Designing an antibody Fv against Hydra ribonuclease P subunit p14-like

The target is the ribonuclease P protein subunit p14-like from Hydra vulgaris, or possibly one domain of it.

Target sequence: MGKKKNVDNSITLLVHLELEDATQLTQFEYECAILSALESLHGQIGSAINFDIESYDQSFAKLTLNKSDMIKFWSALSLYGYYEGKRCAFRVAYDCQKINH

The site is a mostly helical patch with neighboring loops. The binder is an antibody Fv whose heavy chain (HC) and light chain (LC) are each numbered sequentially.

Starting design: VH: EVQLQESGPSLVKPSQTLSLTCSVTGDSITSGYWSWIRKFPGNKLEYMGYIISTGLTIYHPSLKSRISITRDTSKNQYYLQLNSVTTEDTATYYCASALGGVWGAGTTVTVSS VL: DIVLTQSPATLSVTPGDSVSLSCRASQSRGNQLHWYQQKSHESPRLLIKYASTRVSGIPSRFSGSGSGTDFTLSINSVETEDFGMYFCQQPSARLHTFGGGTKLEIK

Folding the sequences together gives this model.
């Protein structure tokens, strides 16, 4: 039985969450903020998007997801401006080290 | 001090809806996240789902078609509904706070004709 | 889904023995793994959070180690009150999952 290997349909993003009061989030709380952003813009379709956290430190994560979800993911995070009554900003970028042919 | 207490029926017939209430004191259910967990005969634990501070719910995939977790912030209570139960849903049901690991005492629900 | 595999399923020991319980995750978790104890007729109790951080009030004979996919709960000099079930749990915002548990029983 074979599992998918070397799937070219995944992408790695660098995602930083900034809060107005510099509150430090646990990884779980950070993931909840992402899920809330996805649900806010796209409803259950957004919150059903799969992503994996490769590394996390102080609201800064490297994560992977399916390329087909990238536009929904990136747009939801970019447009999300408040979390738990505080202004916030997600900063999203490609991980250039993961981009290859 | 945070305390959680489950309430609801101890016996439910197959095909009916199981409805449970968790009453929370000592913290607001609008902060953190609040979950339902069950323990089957044979000592297996299953995280059924939870509700986070924004009201977003996350459910176990195998339950997604028949589970609902809701809350009433004015009563500081949150709820489990599990539709179309079978004898395989016989378990001890717990409500729990994620933060600090506070659990209710649990309530045993038997699904039997 | 992230699958947690606990071994052994049952561990029979005499009070005073030191033991190690294993939890293996199907995907890397970093330090995102917790350990719970559940005695008969009691609610689960959190022992160790984030792989190695003992919760306040938990006796020092309990310790956790490991990262990534392989995690260990150690009990140094088991006491009679320690017999019961032990579960590992991973806290994904997508869905928390539990391991199948290890029963610690008196020999």
């Amino acid at each position: 039985m074979g599992k998918k290997k070397n799937v070219d349909n995944s992408i790695t993003l660098l995602v930083h969450l900034e809060l107005e009061d510099a509150t430090q989030l646990t990884q779980f709380e950070y993931e909840c903020a992402i899920l809330s952003a996805l649900e806010s813009l796209h409803g259950q379709i957004g919150s059903a998007i799969n992503f994996d956290i490769e590394s996390y430190d102080q609201s800064f994560a490297k994560l992977t997801l399916n390329k087909s979800d990238m536009i929904k993911f990136w747009s939801a995070l970019s447009l999300y401006g408040y979390y738990e009554g505080k202004r916030c900003a997600f900063r999203v970028a490609y991980d250039c080290q993961k981009i290859n042919h | 001090e945070v305390q959680l207490q489950e309430s609801g029926p101890s016996l439910v017939k197959p095909s009916q809806t199981l409805s449970l209430t968790c009453s929370v004191t000592g913290d607001s259910i609008t902060s953190g996240y609040w979950s339902w967990i069950r323990k089957f005969p044979g000592n297996k634990l299953e995280y059924m789902g939870y509700i986070i501070s924004t009201g977003l719910t996350i459910y176990h995939p195998s339950l997604k078609s028949r589970i609902s977790i809701t809350r009433d912030t004015s009563k500081n209570q949150y709820y489990l509904q599990l539709n179309s139960v079978t004898t395989e849903d016989t378990a001890t049901y717990y409500c729990a706070s994620a933060l600090g690991g506070v659990w209710g005492a649990g309530t045993t629900v038997t699904v039997s004709s | 889904d992230i699958v947690l595999t606990q071994s052994p399923a049952t561990l029979s020991v005499t009070p005073g023995d030191s033991v190690s319980l294993s939890c293996r995750a199907s995907q890397s978790r970093g330090n995102q793994l917790h350990w719970y104890q559940q005695k008969s007729h009691e609610s689960p109790r959190l022992l160790i959070k984030y792989a190695s951080t003992r919760v306040s009030g938990i006796p020092s004979r309990f310790s956790g180690s490991g990262s990534g996919t392989d995690f260990t709960l150690s009990i140094n000099s088991v006491e009679t009150e320690d017999f019961g079930m032990y579960f590992c749990q991973q806290p994904s915002a997508r869905l928390h999952t539990f391991g199948g548990g290890t029963k610690l029983e008196i020999k």

Every structure and binding outcome here is a computed prediction, and none has been measured.

At the start, target Phe28 lies against HC Tyr33, HC Tyr50, LC Ala93 and LC His96. The HC CDR2 loop covers target Cys32, Leu35, Glu39 and Tyr83 and hydrogen bonds to Ser36 and Glu84. Each round makes one or more swaps in the template, meaning the best design so far, and is judged against it.

Round 1 is LC P91L, which gives a large gain in predicted affinity. LC Pro91, in CDR3, only grazes target Phe28, and the leucine has no consistent target contact in this model, so direct packing does not explain the result. Elsewhere, HC Tyr33 gains a hydrogen bond to target Glu84. Leucine frees the backbone from proline's ring and adds hydrophobic bulk, which may help the loop settle. This variant becomes the template.

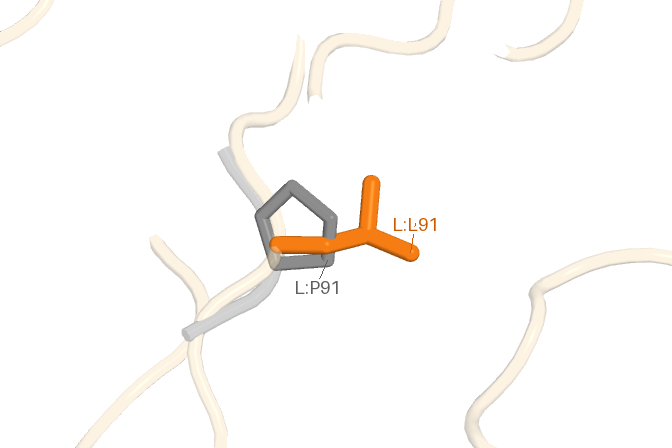
LC P91L is shown with the old side chain gray and the new one orange; target residues, blue in other close-ups, are too distant to appear. Only one of the repeated predictions is pictured each time, with dashes for its possible hydrogen bonds; the text counts only contacts that most of the models share.

Round 2 is HC I58V/LC H96L, and with it the binder is predicted to grip the target better. Shortening HC Ile58 in CDR2 removes a faint contact with target Leu35. In LC CDR3, Leu96 rests against target Phe28 as the histidine did, while target Cys32 trades LC Ala93 for HC Tyr50. A nonpolar leucine plausibly suits a phenyl ring better than a polar histidine, though neither swap is isolated. Both are carried forward.

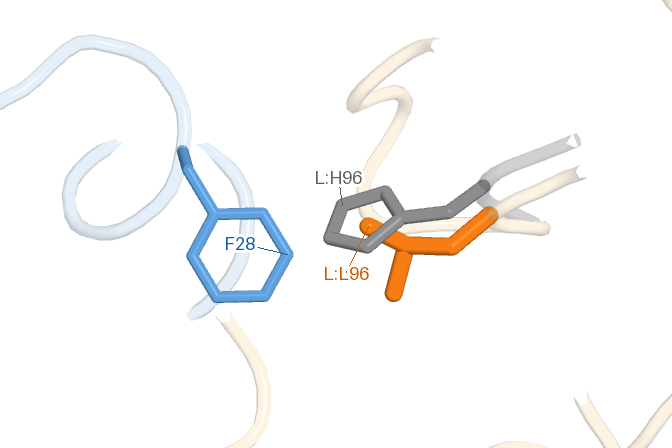
LC H96L is shown beside target Phe28.

Round 3 is HC Y50S/LC A93V, a pair that appears to disfavor binding in the model. HC Tyr50 in CDR2 covers target Phe28 and Cys32, whereas serine hardly reaches Phe28. LC Val93 keeps the backbone hydrogen bond to target Glu31 but loses alanine's packing against Phe28 and Glu31. LC Tyr50 picks up target Thr26, and HC Tyr33 loses its bond to Glu84. Both swaps thin the packing around Phe28, a likely reason for the loss. The template stands.

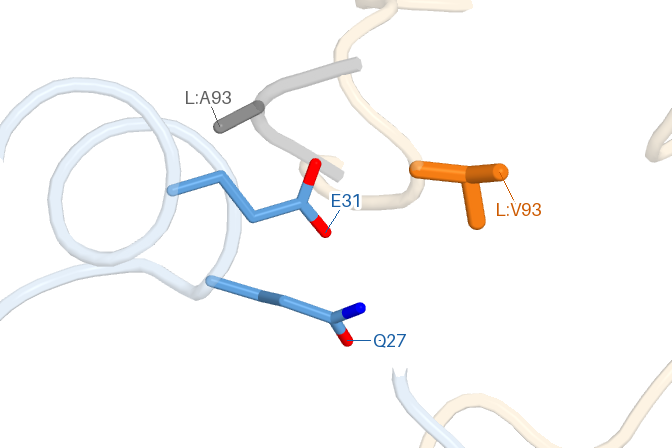
LC A93V is shown with target Gln27 and Glu31, with the old binder overlaid on the new pose.

Round 4, HC L56P/HC A98N, brings a large loss in predicted affinity. HC Leu56 in CDR2 lies across target Leu35 and Glu39, and HC Ala98 in CDR3 sits against Phe28. Neither replacement holds a stable contact. HC Tyr33 also loses its bond to target Glu84, and HC Tyr50 leaves Cys32. Giving up nonpolar packing in two loops at once probably accounts for the size of the drop. Neither swap is kept.

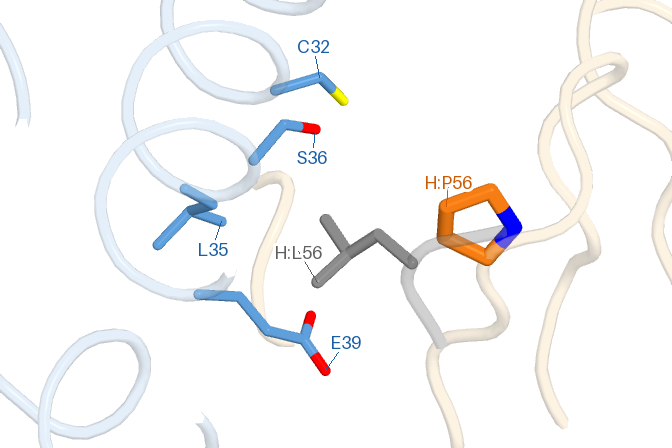
HC L56P is shown with target Cys32, Leu35, Ser36 and Glu39.

In round 5, with LC Q32E, the binder is expected to grip the target worse. This CDR1 position leans on target Gln27 before and after. LC Tyr50 gains contact with target Thr26, while HC Tyr33 loses its bond to Glu84. Glutamate has nearly glutamine's shape, so its charge is the likely problem at a site that already carries Glu29, Glu31, Glu39 and Glu84. The glutamine stays.

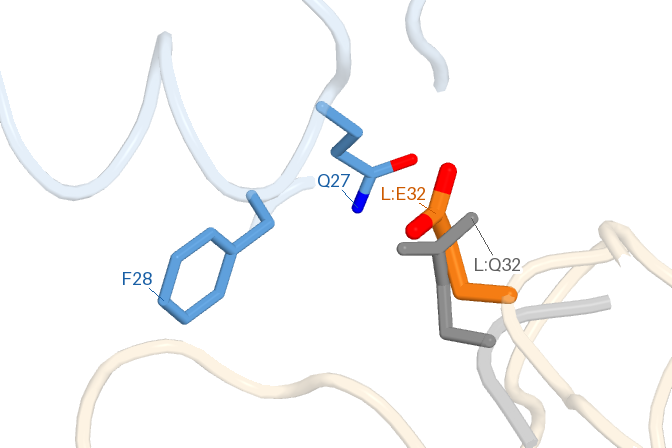
LC Q32E is shown with target Gln27 and Phe28.

Round 6 is LC Q32L/LC R94W, and together these are predicted to disfavor binding strongly. In the template, LC Gln32 meets target Gln27, and LC Arg94 in CDR3 skims Leu35, Ile49, Asn50 and Phe51. The variant cannot be placed reliably on the target, so there are no new contacts to interpret. Both swaps replace flexible polar side chains with hydrophobic ones, but the blame cannot be divided. Both are dropped.

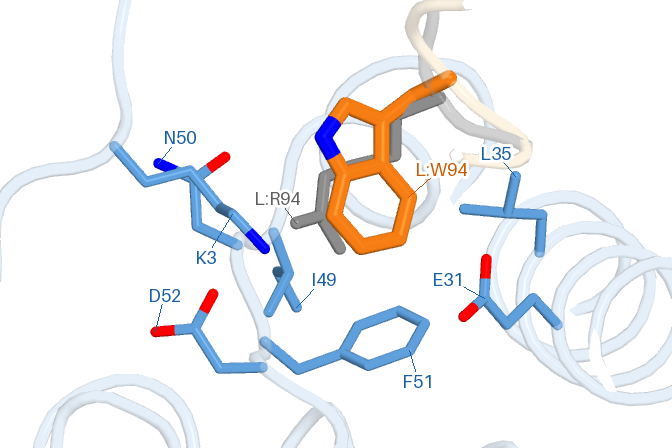
LC R94W is shown with target residues including Glu31, Leu35, Ile49, Asn50 and Phe51.

Round 7, HC L56H, gives a loss in predicted affinity. Histidine replaces leucine's packing against target Leu35 and Glu39 with a hydrogen bond to Glu39. Nearby, HC Ile52 gains target Tyr83, and HC Thr54 gains Glu84 but loses its bond to Ser36. A new hydrogen bond has to compete with water, and here it apparently does not repay what is lost. The template keeps leucine.

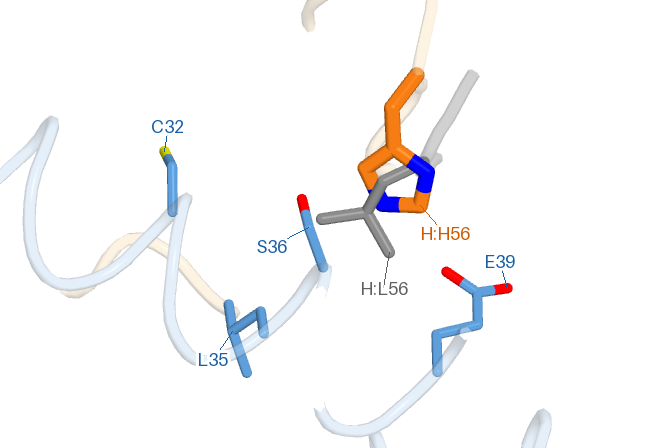
HC L56H is shown with target Cys32, Leu35, Ser36 and Glu39.

In round 8, with LC L91A, the modelled grip is weaker. Both side chains merely brush target Phe28, and LC Ala93 even regains Cys32, so the contacts do not explain it. Alanine also lacks proline's ring, which suggests that leucine's bulk matters here, perhaps by supporting the loop. The swap is discarded.

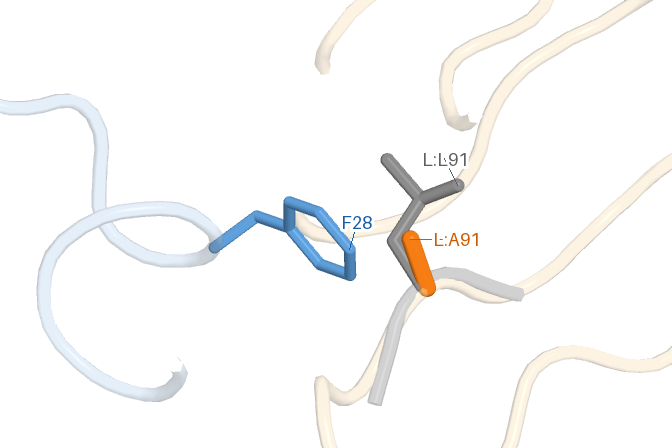
LC L91A is shown beside target Phe28.

Round 9 is LC A93L, which on its own appears to disfavor binding in the prediction. Leucine reaches target Glu31, Cys32, Leu35 and Phe51, but gives up alanine's contact with Phe28 and the backbone hydrogen bond to Glu31. Valine also lost Phe28 in round 3, so a small side chain seems to let this loop sit close. Touching more of the target need not mean fitting it better. Alanine stays.

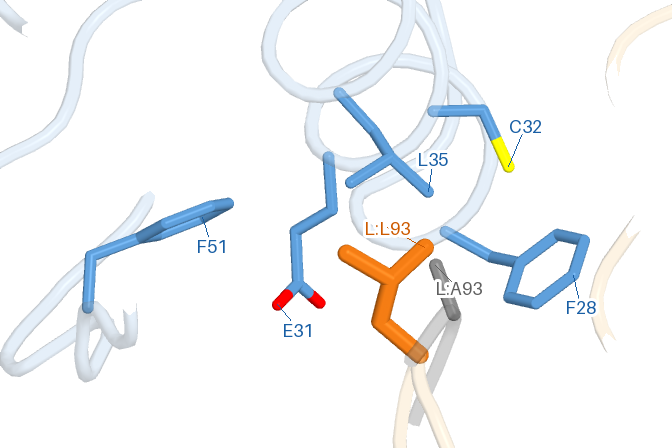
LC A93L is shown with target Phe28, Glu31, Cys32, Leu35 and Phe51.

Round 10, LC L91P/LC L96H, produces a large loss in predicted affinity. Both CDR3 positions return to their starting residues. LC Pro91 loses leucine's light touch on target Phe28, LC His96 still meets that ring, and LC Tyr50 gains Thr26. These small contact changes say little, but the result agrees with rounds 1 and 2. Both leucines remain in the template.

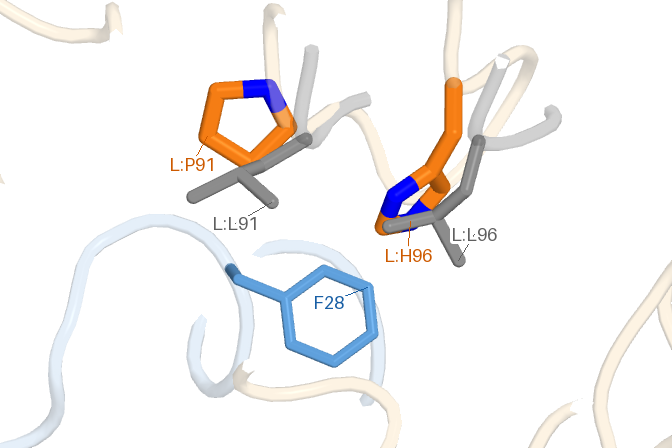
LC L91P and LC L96H are shown with target Phe28.

In round 11, with HC L56F/LC L96I, the binder is predicted to hold the target less well. HC Phe56 still covers target Leu35 and Glu39, LC Ile96 still meets Phe28, and LC Ala93 gains Cys32. However, HC Thr54 loses both its bond to target Ser36 and its packing against Tyr83. The larger ring may displace that part of CDR2, though the isoleucine could also contribute. The template is unchanged.

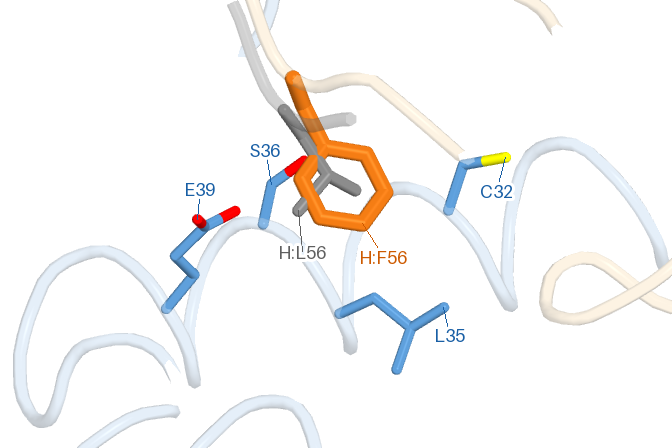
HC L56F is shown with target Cys32, Leu35, Ser36 and Glu39.

Round 12 is HC L99F/LC L91I, a combination computed to disfavor binding strongly. In HC CDR3, phenylalanine keeps leucine's contact with target Phe28, and LC Ile91 presses on that ring where leucine only brushed it. Meanwhile HC Tyr33 loses its hydrogen bonds to target Tyr83 and Glu84. Crowding around Phe28 may shift the binder away from that target loop. Neither swap goes forward.

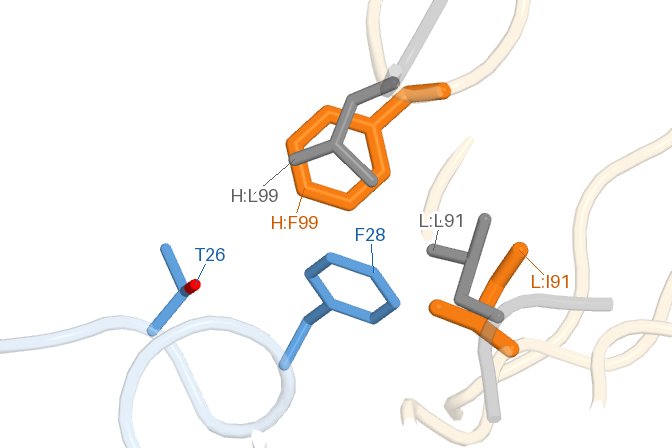
HC L99F and LC L91I are shown with target Thr26 and Phe28.

Round 13, HC V58I/HC G100K, leaves predicted affinity about level. HC Ile58 reaches target Leu35, which valine does not, while HC position 100 in CDR3 has no lasting target contact as glycine or lysine. HC Leu99 gains target Glu29, and HC Tyr33 loses its bond to Glu84. Both positions may be tolerant, or the effects may cancel. The template stays as it is.

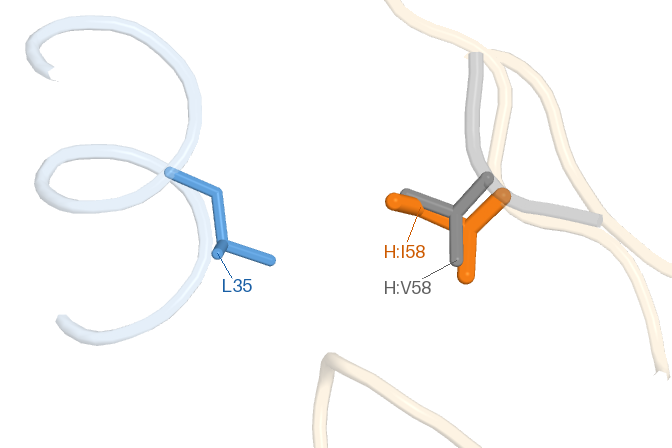
HC V58I is shown beside target Leu35.

In round 14, with HC L99A/LC L91V, the expected grip is worse. Trimming HC Leu99 removes its contact with target Phe28, while LC Val91 engages the ring more closely than leucine did. The lost heavy chain packing is a plausible cause, although a beta-branched residue at LC 91, as in round 12, may carry its own cost. Both swaps are set aside.

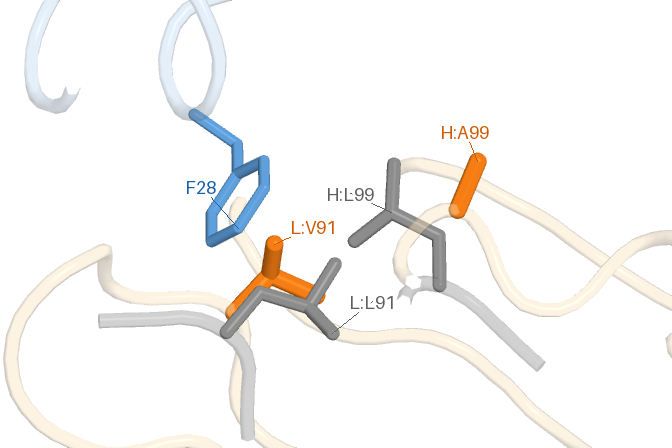
HC L99A and LC L91V are shown with target Phe28.

Round 15 is HC L56P, which taken alone appears to disfavor binding in the model. Proline keeps contact with target Glu39 but loses Leu35, which HC Ile52 picks up. As with histidine, uncovering Leu35 from this position seems costly. The drop is smaller than in round 4 on the same template, implying that HC A98N added to the damage there. Leucine is retained.

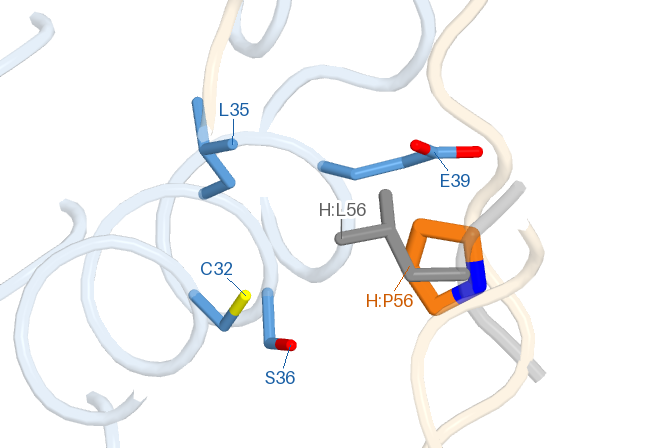
HC L56P is shown with target Cys32, Leu35, Ser36 and Glu39.

Round 16, HC A98I/LC R94K, gives a gain in predicted affinity. HC Ile98 keeps alanine's contact with target Phe28 and offers more nonpolar surface. Where LC Arg94 only skimmed the target, lysine lies along Leu35 and hydrogen bonds to the backbone of Ser47, Ala48 and Ile49, an arrangement suited to a slim chain tipped with an amine. HC Leu99 also gains target Glu29, and LC Leu91 closes onto Phe28. Either swap or both may be responsible, and both are kept.

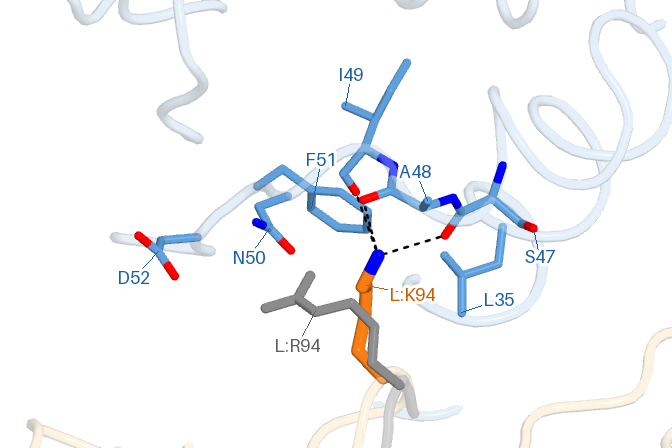
LC R94K is shown with target residues including Leu35, Ser47, Ala48 and Ile49.

The round 16 design is the best overall and is predicted to bind far better than the start, with a confidently modelled interface. It carries HC I58V/HC A98I and LC P91L/LC R94K/LC H96L.

Final design: VH: EVQLQESGPSLVKPSQTLSLTCSVTGDSITSGYWSWIRKFPGNKLEYMGYIISTGLTVYHPSLKSRISITRDTSKNQYYLQLNSVTTEDTATYYCASILGGVWGAGTTVTVSS VL: DIVLTQSPATLSVTPGDSVSLSCRASQSRGNQLHWYQQKSHESPRLLIKYASTRVSGIPSRFSGSGSGTDFTLSINSVETEDFGMYFCQQLSAKLLTFGGGTKLEIK

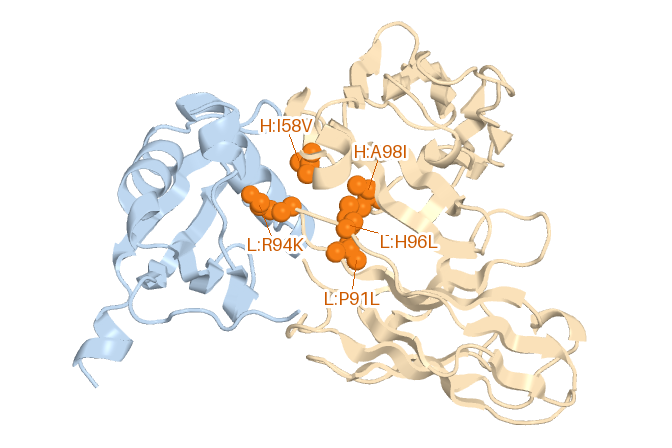
The final complex is shown with the target pale blue, the binder pale orange and the side chains changed from the start as orange spheres.

What the predictions favor most is a snug, largely nonpolar pocket around target Phe28. HC Tyr33 and Tyr50 supply aromatic walls, and HC Ile98, HC Leu99, LC Leu91 and LC Leu96 supply aliphatic ones. LC 93 does best as a small alanine, with its backbone bonded to target Glu31. Further along the helix, leucine at HC 56 covers target Leu35 and Glu39. The favored rim is polar: HC Tyr33, Ser53 and Thr54 bond to target Tyr83, Glu84 and Ser36 respectively, neutral LC Gln32 meets Gln27, and LC Lys94 reaches the backbone from Ser47 to Ile49.

The predictions argue against glutamate at LC 32, proline or alanine at LC 91, leucine at LC 93, and proline or histidine at HC 56. Paired swaps also cast doubt, less cleanly, on shrinking HC Tyr50, enlarging HC Leu56, making HC 98 polar, resizing HC Leu99, and putting hydrophobic residues at both LC 32 and LC 94.